# Mutating a minibinder against a tick lipocalin

The target is a lipocalin from the tick genus Amblyomma, and the binder is a 65-residue helical miniprotein. Every structure and every effect on binding described here comes from computer prediction, with nothing measured.

Target sequence: MNSFTVVILLTLSVMTLATSHNLETLQKALGKNQRIWTTIRSYERHTGDQKHECVYAWKTYMDDYKYKFDQYYKYGTDTWASHPLQATLSPGAHGALLTVSQPTGTTETPYTLVYWNEGKNCGILRFHNSTSEEDECELHVGDSEVQQNGKTHREHEYDTYCEGKKKYFVYESGCWSHSP

Starting design: SQEERDELIRNGVLFFKYFMKKEGLSPETAREKTRAELVIALGDTPLAAAILEAAEAEFLRQVAQ

Structure prediction before any mutation:
């Protein structure tokens, strides 16, 4: 391994932990009282043949290590659905973890916070989909910024942190009017 | 750099807090679990060991307040 390669590996490891968004960052982001929209993701979800759009989380409970929320989404012409979810908030070697489950379920899915931009109220979550065996990526944006940033800005952040992943736009301006 | 080292120490403290406060683990078990996480992030290196030592000291200082 040459000197350049060694420097890159050392800086990437240190930068990953030092610049990985930590538990305090996740807690601050989720502590805001706002909808958190999934705006771009690497996969689609459907009810029948109708794709899900306008996906957001609405916090219902939080403490230092627990987060409960209602997930909302739209499909078809104008059908809205919601379901409750819960998560454990924990530190992780590659970024803070949001480990999500249904209230009565035993299946847990850890989402890793790999990027957060406080000024843009947005961040990137990654997870491994054990059913598809694919690693997935999601761009999340809070209420204060979801209407202000154009698609180009969101797409840039997604391209940076979700390199090589498919790109599905799930937020559009028509989503805004729905509230929990 | 010193800023990067300080951030690593701060992240180590978050692991100690999580393992002891959320999971209720003993200080010894929390240290070993924190070490495992630092090794995942940094490798089994003198840096990881130094960060672990500094993070434990800082955690204990914060608890004493």
């Amino acid at each position: 391994m040459n000197s350049f390669t060694v420097v890159i590996l050392l800086t990437l490891s240190v930068m990953t932990l030092a610049t990985s968004h930590n538990l305090e960052t996740l807690q601050k982001a989720l502590g805001k009282n706002q909808r958190i929209w999934t705006t771009i993701r690497s996969y689609e979800r459907h009810t029948g043949d109708q794709k899900h759009e306008c996906v957001y989380a609405w916090k219902t409970y939080m403490d230092d290590y627990k987060y409960k929320f209602d997930q909302y989404y739209k499909y078809g012409t104008d059908t809205w659905a919601s379901h409750p979810l819960q998560a454990t908030l924990s530190p992780g070697a590659h970024g803070a973890l949001l480990t999500v489950s249904q209230p009565t379920g035993t299946t847990e899915t850890p989402y890793t916070l790999v990027y957060w931009n406080e000024g843009k109220n947005c961040g990137i979550l990654r997870f491994h989909n054990s059913t598809s065996e694919e690693d997935e990526c999601e761009l999340h944006v809070g209420d204060s910024e979801v209407q202000q940033n154009g698609k180009t800005h969101r797409e840039h952040e997604y391209d940076t942190y979700c390199e090589g992943k498919k790109k599905y736009f799930v937020y559009e301006s028509g989503c805004w009017s729905h509230s929990p | 750099s010193q800023e990067e080292r300080d951030e690593l120490i701060r992240n180590g403290v978050l692991f100690f807090k999580y393992f002891m406060k959320k999971e209720g683990l003993s200080p010894e078990t929390a240290r070993e679990k924190t070490r495992a996480e630092l090794v995942i992030a940094l490798g089994d290196t003198p840096l990881a060991a130094a960060i672990l030592e500094a993070a434990e000291a800082e955690f204990l200082r914060q608890v004493a307040q």

The starting design lays its first helix across the target. Binder E4, E7 and L8 rest against target V14, A18 and L17 respectively. Binder E7 and N11 hydrogen bond to target N22, and N11 also bonds to the backbone of L17. Further along, binder L14 meets target N22 and E24, F15 covers P91 and G92, Y18 lies against Y65, S90 and P91, and K22 leans on Y65. From the second helix, binder I40 and A41 touch target A93, with A41 also reaching L17.

Mutations always refer to the binder. Each mutant is built on and compared with the working design, the best one so far.

1. With the starting design as the baseline, L14I/I40S lowers predicted affinity. Isoleucine at 14 keeps target N22 and E24 and adds L23 and P91, but serine at 40 only grazes A93 and H94. Binder E7 picks up target T19, and binder E37 bonds to the backbone of A93. Lost nonpolar cover at 40 may outweigh these additions, though either mutation could be responsible.

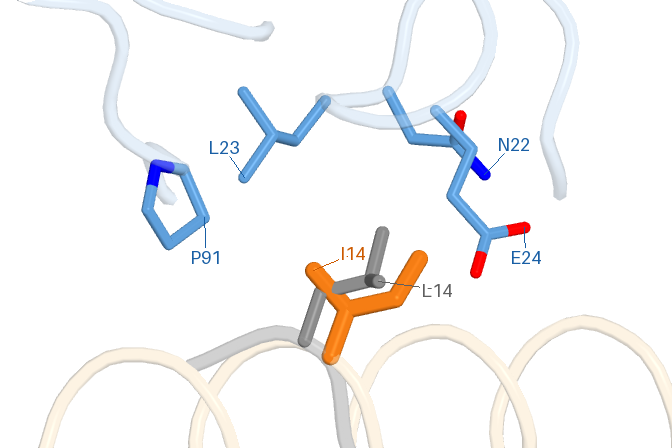
L14I beside target N22, L23, E24 and P91, with the old side chain gray, the new one orange and target residues blue. Throughout, dashed lines are the polar contacts of just the one model drawn; the text counts only contacts that most of the models share.

2. Should the binder carry F15M/K22F, its affinity is expected to fall. Methionine still touches target P91 and G92, and phenylalanine at 22 extends from Y65 to K66 and T88, while binder N11 loses its bond to N22. A flexible chain may cover the proline and glycine less well than a flat ring does.

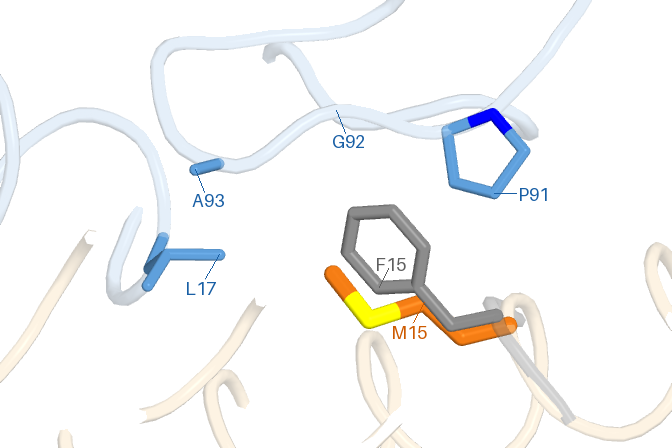
F15M with target L17, P91, G92 and A93.

3. Under E37P/I40V, the modelled interaction is disfavoured. Both new residues sit against target A93, but binder A41 loses its contact there, and binder L8 gains target V14. Proline lacks the backbone NH that a helix uses for hydrogen bonding, so it may strain helix 2.

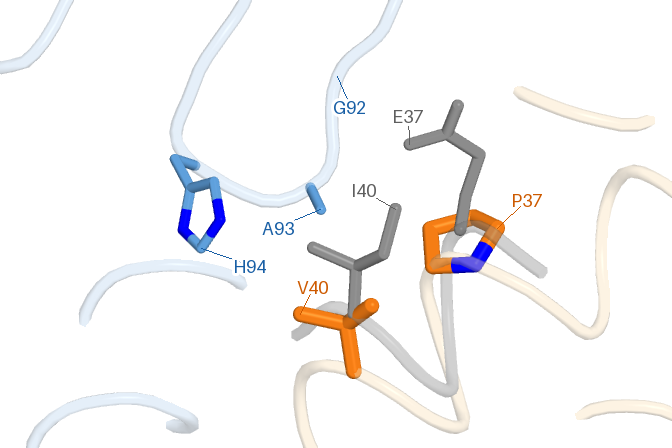
I40V and E37P with target G92, A93 and H94.

4. K22Q/E37D gives a predicted loss of affinity. Glutamine stays on target Y65, and aspartate makes firmer contact with A93 than glutamate did. The binder shifts, bringing its E4 to target M15 and its E7 to T19 and breaking the N11 bond to N22. The contacts don't single out a cause.

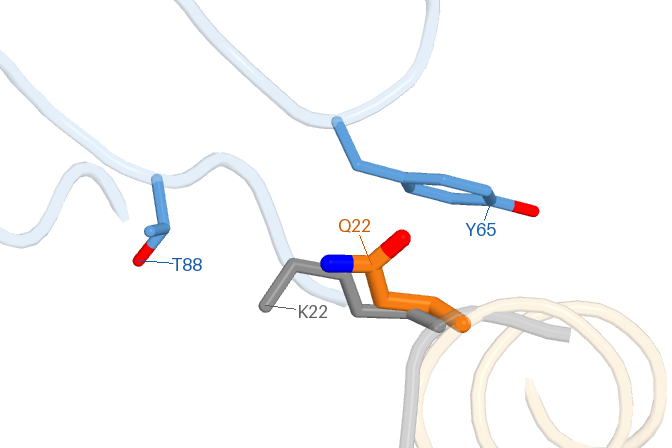
K22Q with target Y65 and T88.

5. Against the working design, E37A/I40V lowers computed affinity. Alanine brushes target A93, much as glutamate did, and valine touches both A93 and H94. With no proline involved this time, the smaller side chain at 40 is a suspect, but so is the loss of E37.

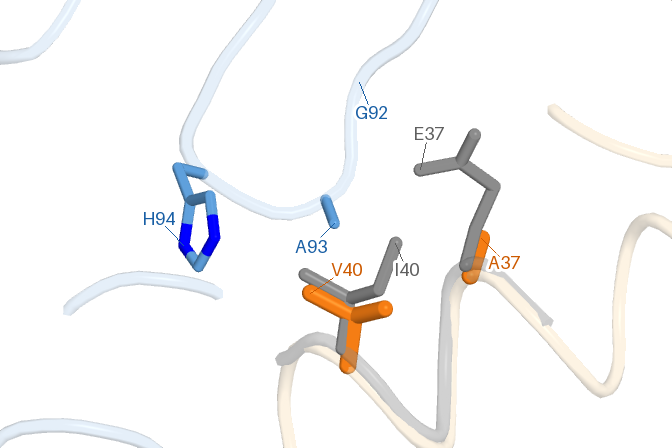
I40V and E37A with target G92, A93 and H94.

6. If the binder takes L14M/L42N, its predicted affinity holds about steady. Methionine trades target N22 and E24 for L23, and asparagine gives up a faint touch on S13 and L17. Binder N11 switches its hydrogen bond from target N22 to the backbone of G92. These changes may be minor or may cancel, and the mutant is not kept.

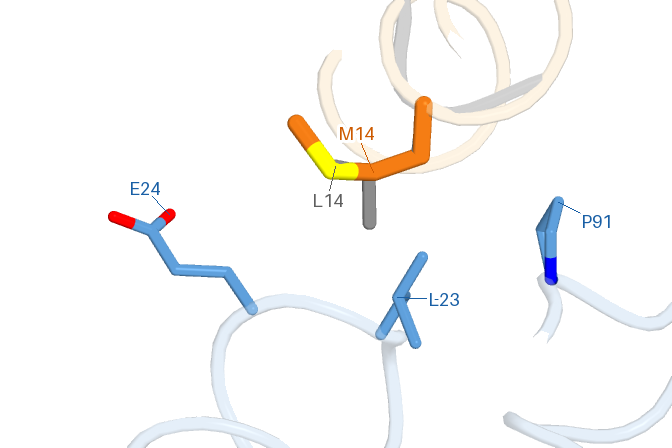
L14M with target L23, E24 and P91, the old binder laid onto the new pose.

7. With A36E/A41S, interaction with the target is predicted to be favoured. Position 36 has no lasting target contact before or after. Serine at 41 keeps target A93 and lets go of L17, and binder N11 loses its bond to N22. A small polar group may suit the edge of the target loop, but the contacts don't explain the gain. Both mutations enter the working design.

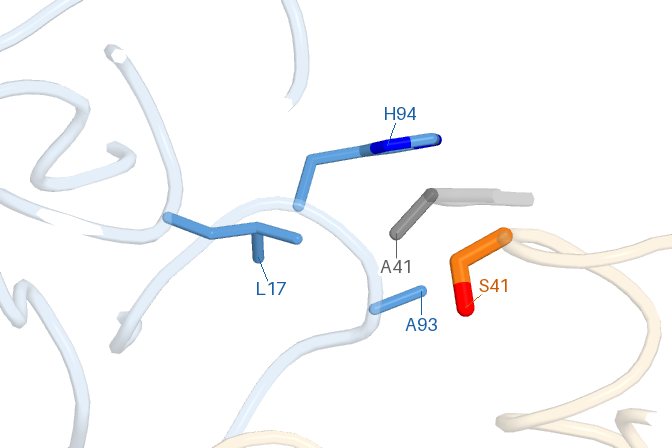
A41S with target L17, A93 and H94.

8. S1Q/F15M brings a large predicted loss. Position 1 stays clear of the target, while methionine adds A93 to P91 and G92. The binder moves: its L8 and N11 reach target A93, its E7 loses the bond to N22, and its L14 leaves L23 and E24. The likelier cause is removal of the F15 ring, which may help seat the whole helix.

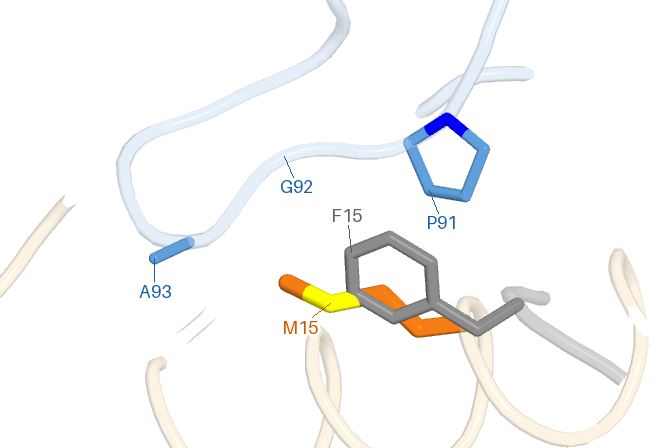
F15M with target P91, G92 and A93.

9. Relative to the working design, L8S/V39I raises predicted affinity. Neither position holds a steady target contact on either side of the change, as binder L8 has by now left target L17. Any benefit is probably indirect, perhaps from shedding an unused hydrophobic group or firming up the binder's fold. Both mutations are carried forward.

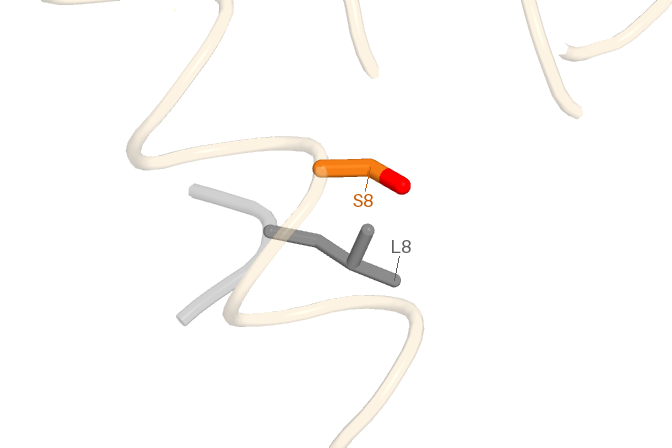
L8S, with no target residue close enough to draw.

10. Should the binder carry A50E/Q62R, its computed affinity stays about level. Both sites are on helix 3 and start out of contact. Arginine just reaches target E24, but an exposed, glancing charge pair probably adds little. The working design stays as it is.

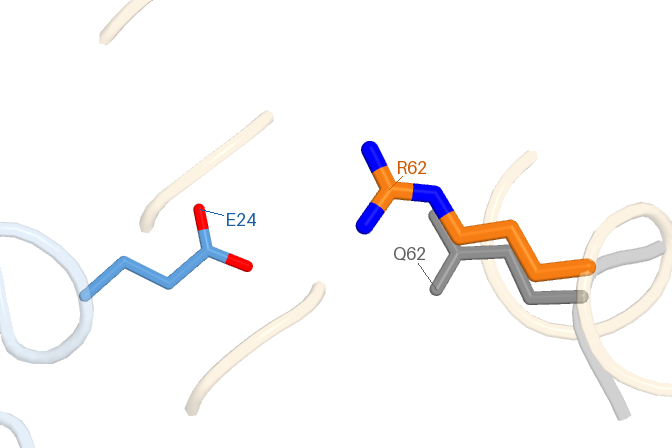
Q62R with target E24.

11. Under N11Q/E37Q, the predicted interaction is disfavoured. Binder N11 donates a hydrogen bond to the backbone of target G92 in the working design, whereas glutamine only skims N22 and G92. Position 37 brushes A93 either way. The extra methylene at 11 plausibly carries the amide out of bonding position.

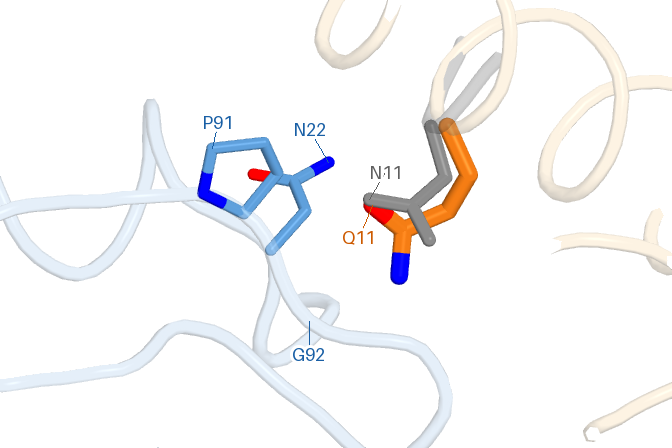
N11Q with target N22, P91 and G92.

12. F15I/K22V leads to a steep drop in predicted affinity. Isoleucine keeps target P91 but loses G92, valine remains on Y65, and the binder shifts. Both residues branch close to the backbone, which shortens their reach and suits a helix less well.

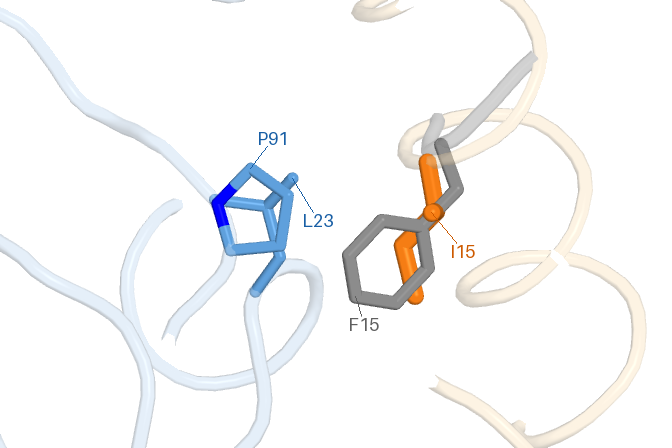
F15I with target L23 and P91, the old binder laid onto the new pose.

13. With the working design as the baseline, L14A/F15Y sharply lowers modelled affinity. Alanine retains only a trace of contact with target L23 and P91, where leucine lay against N22, L23 and E24. Tyrosine keeps P91 and G92 and bonds to the backbone of G92 and A93. Binder E7 gains backbone bonds to target H21 and N22, while binder I40 loses H94. The new hydrogen bonds apparently fail to make up for the lost packing.

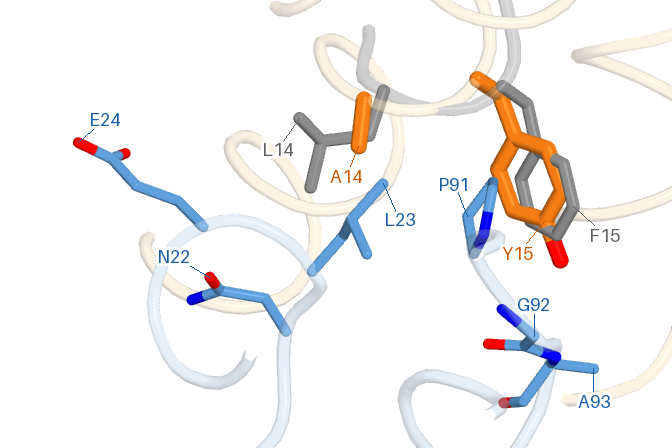
F15Y and L14A with target N22, L23, E24, P91, G92 and A93.

14. If the binder carries R10L/Y18Q, its affinity is expected to fall a long way. The mutant has no reliable placement on the target, so its contacts can't be read. Binder R10 only grazed target N22, whereas Y18 spanned Y65, S90 and P91, making the lost aromatic ring the more probable cause.

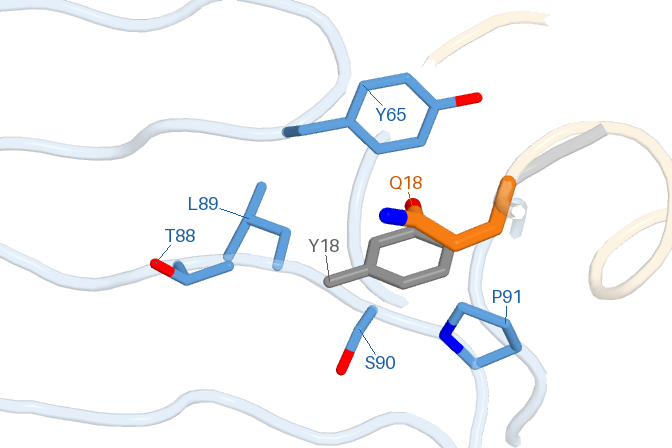
Y18Q with target Y65, T88, L89, S90 and P91, the mutant laid onto the earlier design's pose.

15. With F15L/E37P, binding is predicted to be strongly disfavoured. Again no dependable binding position emerges. Leucine removes the ring over target P91 and G92, and proline may distort helix 2 near A93, so either could contribute.

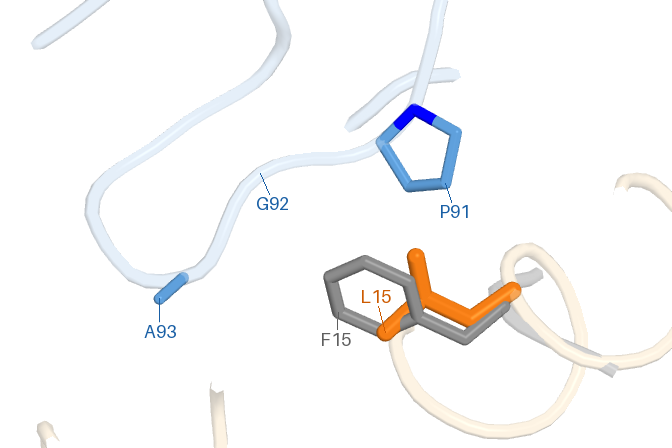
F15L with target P91, G92 and A93, the mutant laid onto the earlier design's pose.

16. F15M/K22M yields a large computed loss. The methionines keep the old partners, target P91 and G92 at 15 and Y65 at 22, and binder E37 gains a bond to the backbone of A93. The contacts don't account for the drop, although every F15M mutant has fared worse, whatever accompanies it.

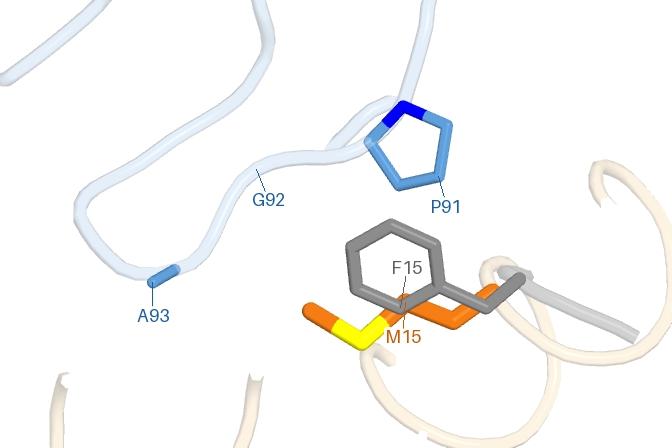
F15M with target P91, G92 and A93.

17. Compared with the working design, L14R/F15H greatly lowers predicted affinity. Where this mutant sits is uncertain. Two nonpolar residues that covered target N22 to E24 and P91 to G92 become charged or polar, and burying them is probably costly even with acidic E24 nearby.

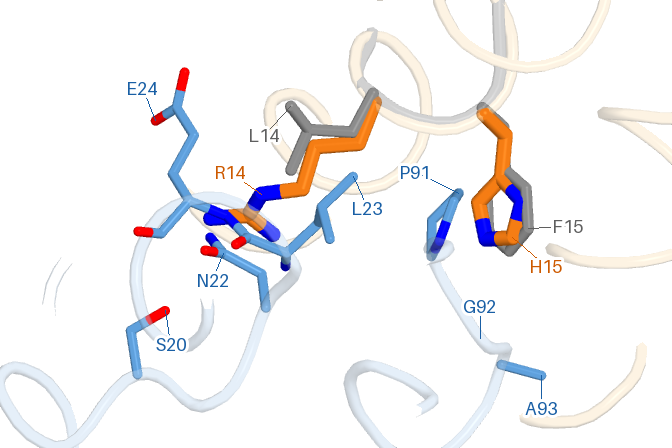
L14R and F15H with target S20, N22, L23, E24, P91, G92 and A93, the mutant laid onto the earlier design's pose.

The best design is mutant 9, which carries L8S/A36E/V39I/A41S. It is predicted to bind far better than the start, with a confidently modelled interface.

Final design: SQEERDESIRNGVLFFKYFMKKEGLSPETAREKTREELIISLGDTPLAAAILEAAEAEFLRQVAQ

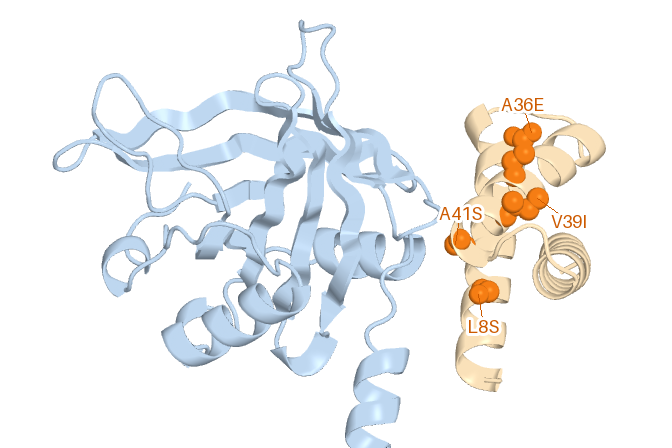
The final complex, with the target pale blue, the binder pale orange and side chains that differ from the start as orange spheres.

## What this target wants

The predictions favor a nonpolar, aromatic patch on the binder's first helix: L14 against target N22, L23 and E24, F15 over P91 and G92, and Y18 across Y65, S90 and P91. Methionine looks tolerable at 14, but no replacement of F15 holds up. Around the patch they favor a short amide at 11 for the backbone of target G92, E7 bonding to S20 and N22, and K22 along Y65. Binder E3 also touches target L17, though it is never varied.

On helix 2, they favor isoleucine at 40 against target A93 and H94, small S41 beside it, and glutamate kept at 37. S8, E36 and I39 come with predicted gains despite making no steady contact. All mutations come in pairs, so these individual preferences remain inferences.

The changes to avoid, by these predictions, are removing the rings at 15 or 18, shrinking or charging 14, shrinking 40, lengthening 11 and putting proline at 37. Extra contacts and hydrogen bonds elsewhere do not rescue mutants that disturb the central patch.